# Mutating an antibody Fv against a DUF1540 protein

The target was a DUF1540 domain-containing protein from an Acholeplasmataceae bacterium.

Target sequence: MPRLKCGVDTCTYWHEQYCVRDGILVKGETALSEAETKCSSYRFGDRKATDRSYKFEIGKIGDPKFLDVNCEAVYCVYNKRRICHAEDIKIDGSRARRSSETFCSSFDLKKSSV

Starting Fv, with heavy chain (HC) and light chain (LC) each numbered sequentially: VH: QVQLVQSGAEVKKPGSSVKVSCKASGGTSRSYAIHWVRQAPGQGLEWMGEIYPTFDESDYNQRFKGRVTITADESTSTAYMELSSLRSEDTAVYYCAREETLYDGSIRFIWGQGTLVTVSS VL: DIVMTQTPLSLSVTPGQPASISCRSSQSFDFGDGYTGVHWYLQKPGQSPQLLIYEVSNRASGVPDRFSGSGSGTDFTLKISRVEAEDVGVYYCMQSLLTEWTFGQGTKLEIK

Structure prediction before any mutation:
Amino acid sequence: MPRLKCGVDTCTYWHEQYCVRDGILVKGETALSEAETKCSSYRFGDRKATDRSYKFEIGKIGDPKFLDVNCEAVYCVYNKRRICHAEDIKIDGSRARRSSETFCSSFDLKKSSV
Amino acid sequence: QVQLVQSGAEVKKPGSSVKVSCKASGGTSRSYAIHWVRQAPGQGLEWMGEIYPTFDESDYNQRFKGRVTITADESTSTAYMELSSLRSEDTAVYYCAREETLYDGSIRFIWGQGTLVTVSS
Amino acid sequence: DIVMTQTPLSLSVTPGQPASISCRSSQSFDFGDGYTGVHWYLQKPGQSPQLLIYEVSNRASGVPDRFSGSGSGTDFTLKISRVEAEDVGVYYCMQSLLTEWTFGQGTKLEIK
């Protein structure tokens, strides 16, 4: 499971550069670049600091709570069986108002074997 | 480990709707998709769509767009497939299914027992 | 979408003889990482589909070693080295690389 950092500060689930969800879904099964991906788990809205729904303990060294990242971007080098296997990823799209304005900035295109 | 148990057989009239349930039991799996596949009598397997219950995210086969709705209730570990405007050619066994990766890296596909839906006048 | 084409659609085999089923995809799955989302299923009469081979060549748990899979690019093959009476049913290839699962048309295997 990757460690996720999120720059989408307009998302209801954003908290101090982290996602408070237990997992996310990244879409973009035809994506050949990061710009063609999106976080479909994005929800526009204000986020109160005390409104917590996750069990991740932020800042704890040596106790990583990995985020489940399901990913349709099958051309990404980190994608295996529609699951992200990167150690660290970043979701970006500051000021996004909808999921289509978010993206996985860690996307890295697979090379064809041909 | 995970079992998928579907609702019972149904007989429907043309123009009506059917809603088939698929309950997961024997484990928890928040990150997997539940797929729906149908099989008309004597025919092959046809993928209808999927849902990620944790995210409430659905995708559909374009063939069924506008007639199929896939939903989930995470609190009961149950997914639903609703097919509207039923026609006689919708007579089929409807399956739910999920992919599971085991500790040794092997894959298991978990299928429900199937639900026969018969559409007749 | 990806089309999976099986041949033959019907196969009649004497017990103890080999069988071979081909599946061709409309799109190559070779990404150079050794991972290919092509699988084989057997559906016995009156049962749900059961997985035989996953990711081209890996036998699922409990599947006899007389079943083997191979292939690359667009061409994939399921082989049964010695057909037994319990192998009767319809065999499907399936791809799960993309969101939409697509199945071959099925190959009905019967005992002569």
């Amino acid at each position: 499971m990757p460690r996720l950092k999120c720059g989408v500060d307009t998302c209801t689930y954003w908290h101090e550069q982290y996602c408070v969800r237990d997992g996310i879904l990244v879409k973009g099964e035809t994506a050949l670049s990061e710009a063609e991906t999106k976080c479909s788990s994005y929800r526009f809205g204000d986020r109160k600091a005390t409104d917590r729904s996750y069990k991740f303990e932020i800042g704890k060294i040596g106790d990583p709570k990995f985020l489940d990242v399901n990913c349709e971007a099958v051309y990404c080098v980190y994608n295996k069986r529609r699951i992200c296997h990167a150690e660290d990823i970043k979701i970006d799209g500051s000021r996004a108002r909808r999921s289509s304005e978010t993206f996985c900035s860690s996307f890295d295109l697979k090379k064809s074997s041909v | 480990q995970v079992q998928l148990v579907q609702s019972g057989a149904e007989v429907k009239k043309p123009g009506s709707s059917v809603k088939v349930s698929c309950k997961a039991s024997g484990g928890t799996s928040r990150s997997y998709a539940i797929h729906w596949v149908r099989q008309a009598p004597g025919q092959g397997l046809e993928w209808m769509g999927e849902i990620y219950p944790t995210f409430d995210e659905s995708d559909y086969n374009q063939r069924f767009k506008g007639r199929v709705t896939i939903t989930a209730d995470e609190s009961t570990s149950t997914a639903y497939m609703e097919l509207s405007s039923l026609r006689s050619e919708d007579t089929a066994v409807y399956y739910c299914a999920r992919e599971e990766t085991l500790y040794d890296g092997s894959i298991r596909f978990i299928w429900g027992q199937g639900t026969l839906v018969t559409v007749s006048s | 979408d990806i089309v999976m084409t099986q041949t033959p659609l019907s196969l009649s085999v004497t017990p103890g003889q080999p069988a071979s089923i081909s599946c061709r995809s409309s799109q190559s799955f070779d990404f150079g990482d050794g991972y290919t989302g092509v699988h084989w299923y057997l559906q016995k009469p009156g049962q749900s589909p059961q997985l035989l081979i996953y990711e081209v060549s890996n036998r699922a748990s409990g599947v006899p070693d007389r079943f083997s899979g191979s292939g690359s690019g667009t061409d994939f093959t399921l082989k049964i080295s010695r057909v037994e009476a319990e192998d009767v049913g319809v065999y499907y290839c399936m791809q799960s690389l993309l969101t939409e699962w697509t199945f071959g048309q099925g190959t009905k295997l019967e005992i002569k």

All structures and changes in binding described here were predicted by computation, and none was checked by experiment.

## CDR-H2 and CDR-L3

The first mutant, HC D59E with LC L97D, was predicted to be very harmful. HC D59, in CDR-H2, had formed a salt bridge with target K27 close to the like-charged target E72, while LC L97, in CDR-L3, had rested against target V74. The mutant yielded no reliable structure, but carboxylate is a poor partner for valine, and the longer glutamate may have increased repulsion. The starting design remained the incumbent, the best so far and the parent of the next mutant.

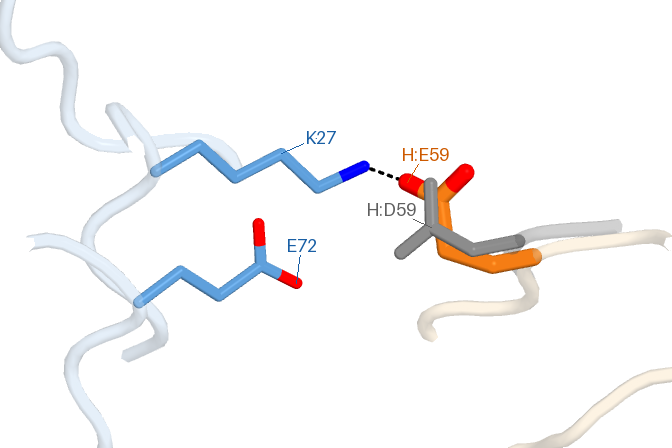
HC D59E is shown near target K27 and E72, with the old side chain gray, the new one orange and target residues blue. Only one of the repeated predictions is pictured each time, with dashes for its possible hydrogen bonds; the text goes by what most predictions agree on, which may be fewer bonds.

With LC S96A/T99Q, predicted affinity fell. LC S96 had only grazed target R82, but the LC T99 hydroxyl had hydrogen-bonded to target E29 and R82. Glutamine reached target E72 instead, holding the former partners through backbone bonds only. Threonine may have fitted this charged cluster better, though the mutations were not separated.

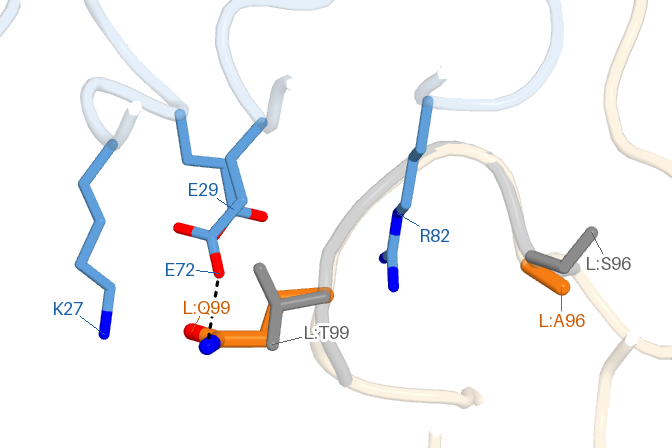
LC S96A/T99Q is shown with target K27, E29, E72 and R82.

HC F55V/I107T left predicted affinity about level. The HC F55 ring had covered target G23, I24, L25 and N70, whereas valine reached only the first two. In CDR-H3, threonine gave up most of the packing against target R81. New contacts, including a hydrogen bond from HC S31 to target N70, may have compensated. Neither mutation was kept.

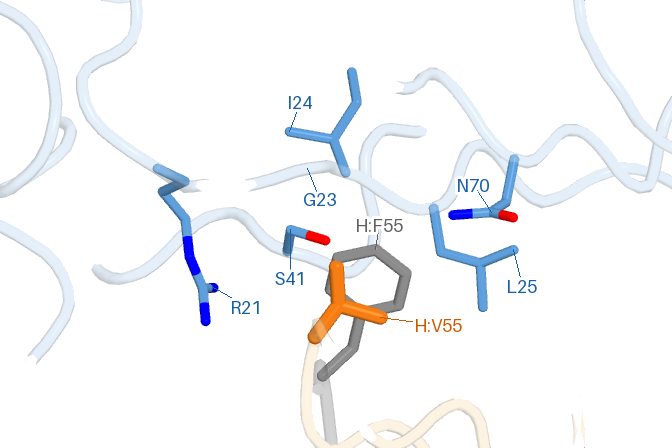
HC F55V is shown beside target G23, I24, L25 and N70.

LC T36I/L98F was predicted to be harmless but no real help. LC position 36 made no lasting target contact in either form. Phenylalanine lay against target E29, V74 and Y75 and made a backbone hydrogen bond to target R82, where leucine had merely brushed the surface. The contacts did not explain why this brought no gain, and the incumbent stood.

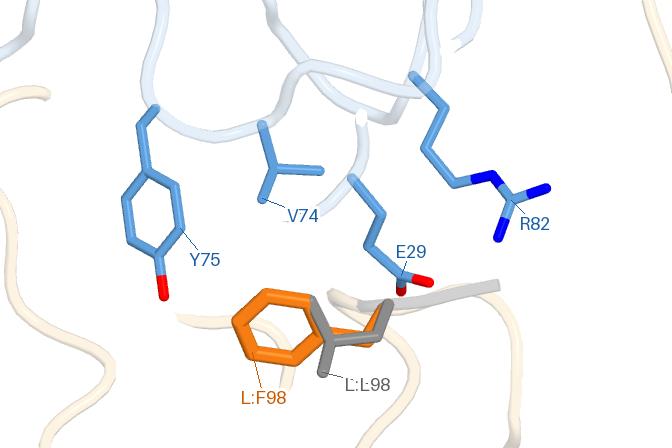
LC L98F is shown with target E29, V74, Y75 and R82.

Pairing HC F55M with LC L97E made the modelled interaction much weaker, and no dependable complex emerged. Flexible methionine replaced the ring over target G23 to L25, and an acid again replaced the leucine beside target V74. Since valine had been tolerated at HC position 55, the acid was the likelier culprit.

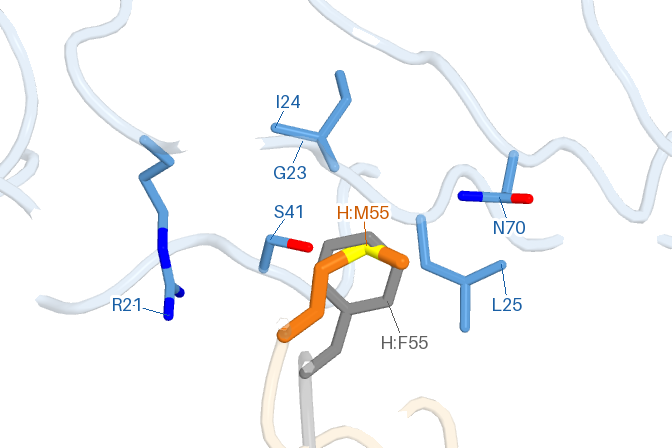
HC F55M is shown near target G23, I24, L25 and N70.

## CDR-H1, CDR-H2 and CDR-L1

HC F55Y with LC F31L was expected neither to help nor to hurt. Tyrosine lost packing against target L25, but its hydroxyl hydrogen-bonded to target N70. In CDR-L1, leucine retained the phenylalanine's contact with target Y75 but not with target K110. Gains and losses may have cancelled, and the incumbent stayed.

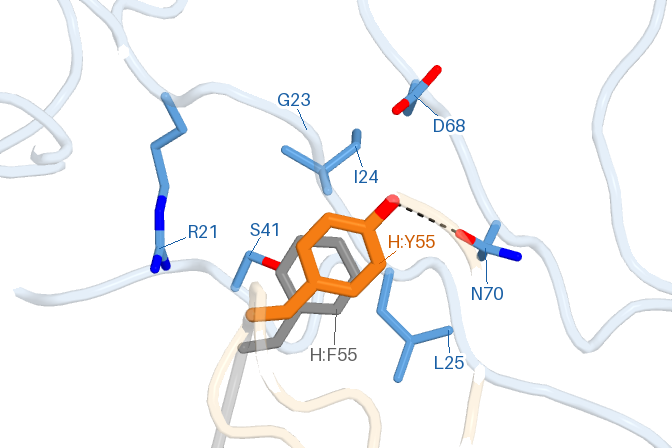
HC F55Y is shown with target G23, I24, L25 and N70.

With HC S31H/F55Y, predicted affinity rose. HC S31, in CDR-H1, had hardly reached target N70; the larger histidine hydrogen-bonded to it and packed against target D68, N70 and I83. Tyrosine preserved the old ring's packing and also bonded to target N70. These additions apparently outweighed the hydrogen bonds to target R82 lost by HC Y52 and LC T99. Neither mutation was tested alone, and both entered the new incumbent.

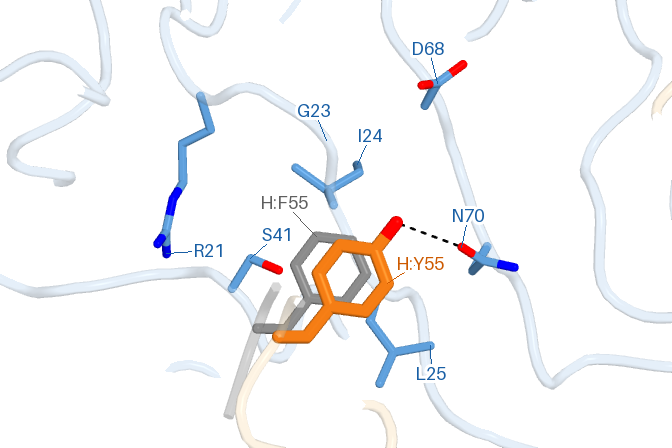
HC F55Y is shown among target G23, I24, L25, D68 and N70.

HC Y55K with LC Y35G was expected to hurt badly. HC Y55 had covered target G23 to L25 and bonded to target N70, while LC Y35, in CDR-L1, had leaned on target R81. The mutant could not be placed reliably, perhaps because neither lysine nor glycine supplies a broad, flat packing surface.

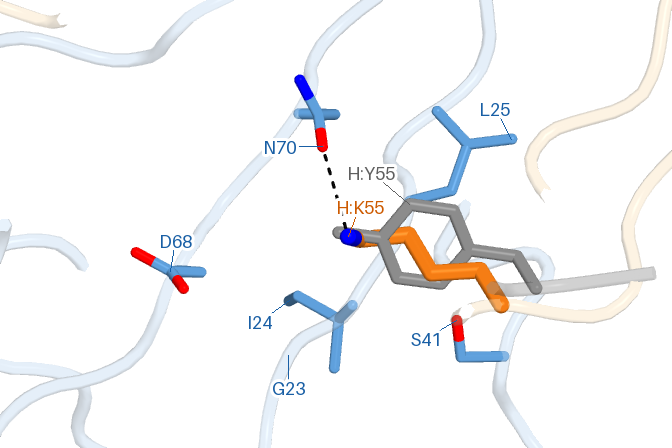
HC Y55K is shown beside target G23, I24, L25 and N70.

## The light chain around target E29, V74 and Y75

Predicted affinity dropped steeply with LC L98R/T99W. LC L98 had made a backbone hydrogen bond to target R82, and LC T99 had bonded to target E29. Without a trustworthy structure the cause was uncertain: arginine may have repelled target R82, or tryptophan may have overfilled the threonine's site.

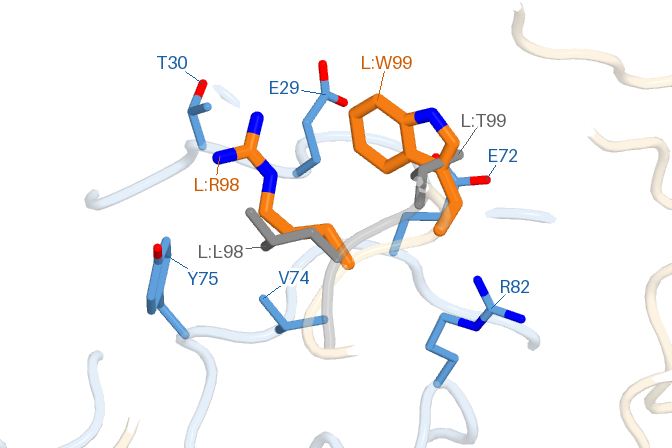
LC L98R/T99W is shown with target E29, E72, V74, Y75 and R82.

LC L97Q/L98Y was predicted to be harmful. Both positions kept their backbone bonds to target R82, and tyrosine added packing against target V74 and Y75, with a hydrogen bond to the latter. Glutamine, however, lost the leucine's contact with target V74. Like the earlier acidic replacements, this suggested that LC position 97 needed a nonpolar side chain.

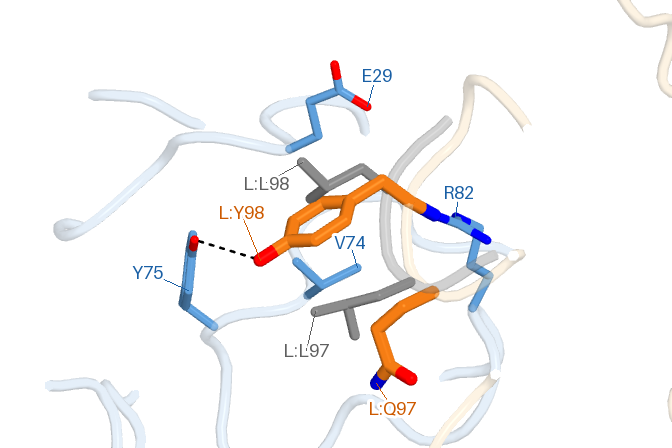
LC L97Q/L98Y is shown near target E29, V74, Y75 and R82.

For LC Q27W/L98N, predicted affinity was far lower. LC Q27, in CDR-L1, had hydrogen-bonded to target Y75, and LC L98 had made its backbone bond to target R82. The new contacts could not be resolved. Bulky tryptophan may have broken the first bond, while polar asparagine may have been ill suited to the neighborhood of target V74.

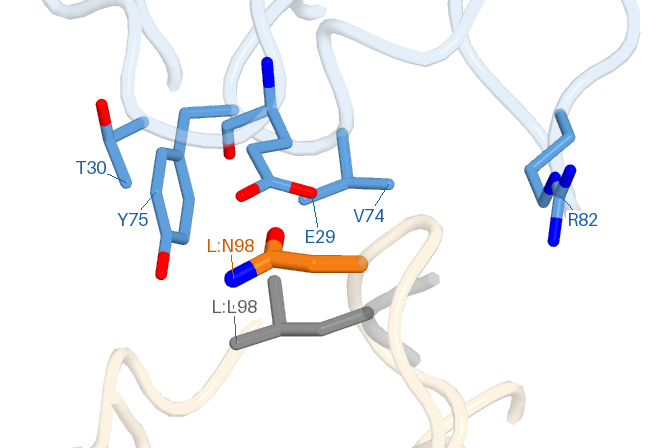
LC L98N is shown with target E29, V74, Y75 and R82.

## CDR-H2 at target L25 and K27

HC Y52L/D59W greatly weakened the modelled interaction and left the binding geometry uncertain. HC Y52 had lain against target L25, and HC D59 had paired with target K27. Tryptophan cannot form that salt bridge, and leucine may have covered the surface less well than the ring. Any relief of repulsion from target E72 was apparently insufficient.

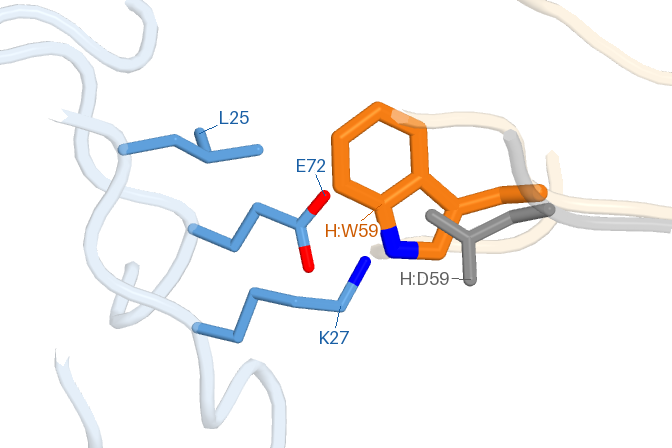
HC D59W, laid onto the incumbent's pose, is shown with target L25, K27 and E72.

## CDR-H3 and neighboring loops

HC G105M/S106G was predicted to be helpful. The backbone hydrogen bond from HC G105 to target R81 disappeared, methionine found no steady partner, and the new glycine only skimmed that arginine. HC Y52 regained its bond to target R82, but other contacts were lost, including HC I107 against target R81. The contacts did not explain the gain; moving the glycine may have favored a different loop shape. This mutant became the incumbent.

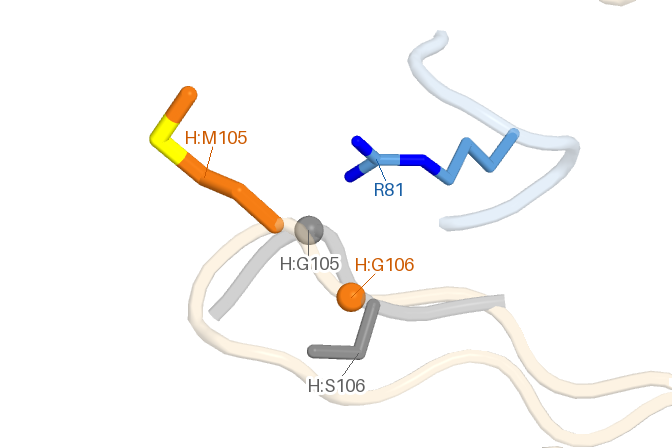
HC G105M/S106G is shown beside target R81.

The modelled interaction got weaker with HC H31N/Y103S. Asparagine preserved most of the histidine's contacts, except a hydrogen bond to target D68. Serine lost all the packing that HC Y103 had made against target M1, I83 and H85. The missing ring was the more plausible cause, although it was not isolated.

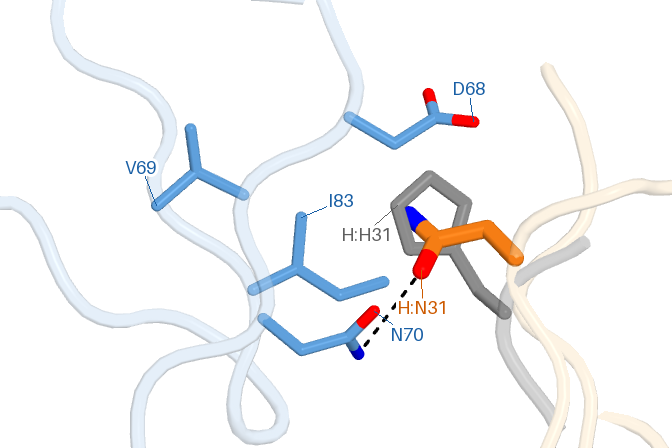
HC H31N is shown with target D68, V69, N70 and I83.

Combining HC E99S with LC G37Q gave higher predicted affinity. Serine gave up a salt bridge to target R82, and the CDR-L1 glutamine just reached target R81, where glycine had made no steady contact, so the local changes offered little explanation. Elsewhere, HC H31 traded its bond to target N70 for contacts with target D22 and G23, HC R30 lost its salt bridge to target D68, and LC L97 recovered a backbone bond to target R82. The Fv may have settled differently on the target. Both mutations were kept.

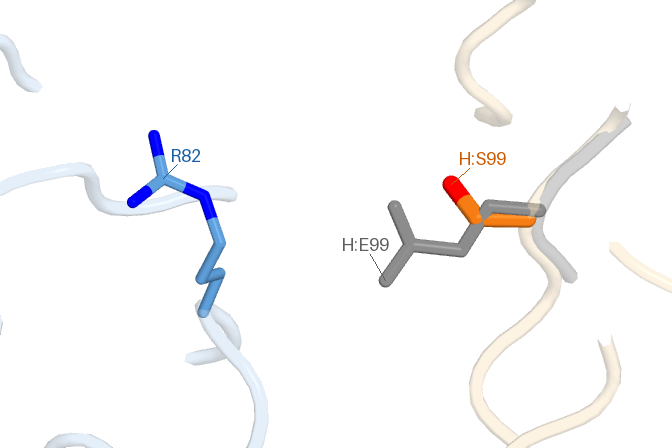
HC E99S is shown next to target R82.

## The whole interface

The best design carried HC S31H/F55Y/E99S/G105M/S106G and LC G37Q. Its predicted affinity was far higher than that of the starting Fv, and its interface was modelled with confidence.

Final sequence: VH: QVQLVQSGAEVKKPGSSVKVSCKASGGTSRHYAIHWVRQAPGQGLEWMGEIYPTYDESDYNQRFKGRVTITADESTSTAYMELSSLRSEDTAVYYCARSETLYDMGIRFIWGQGTLVTVSS VL: DIVMTQTPLSLSVTPGQPASISCRSSQSFDFGDGYTQVHWYLQKPGQSPQLLIYEVSNRASGVPDRFSGSGSGTDFTLKISRVEAEDVGVYYCMQSLLTEWTFGQGTKLEIK

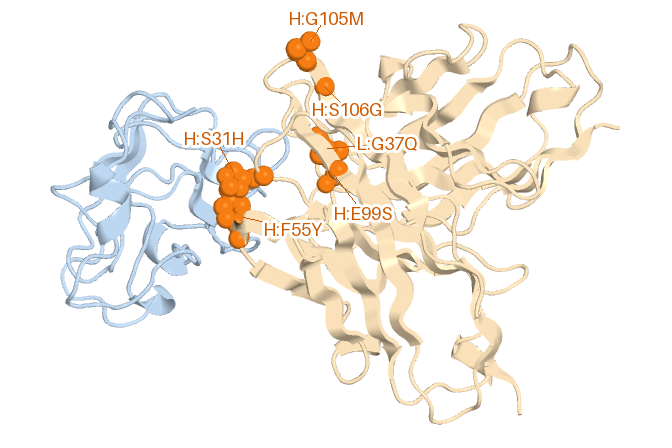
The final complex is shown with the target pale blue, the binder pale orange and side chains that differ from the start as orange spheres.

Because mutations came in pairs, preferences at single positions remained inferences. On the heavy chain, the predictions favored tyrosine at HC 55, covering target G23 to L25 and bonding to target N70, together with histidine at HC 31 near target D22 and D68. They also favored keeping rings at HC 52 and HC 103, against target L25 and I83 respectively, and aspartate at HC 59 opposite target K27.

On the light chain, they favored nonpolar leucine at LC 97 against target V74, small polar threonine at LC 99 by target E29, glutamine at LC 27 by target Y75, and tyrosine at LC 35 against target R81.

The predictions argued against acidic or polar residues at LC 97, larger residues at LC 99 or HC 59, and cutting contacting rings down to glycine or serine. Extra contacts from a ring at LC 98 came with no predicted gain, whereas mutants that surrendered direct bonds from HC 99 or HC 105 did better, so each mutant had to be judged across the whole interface.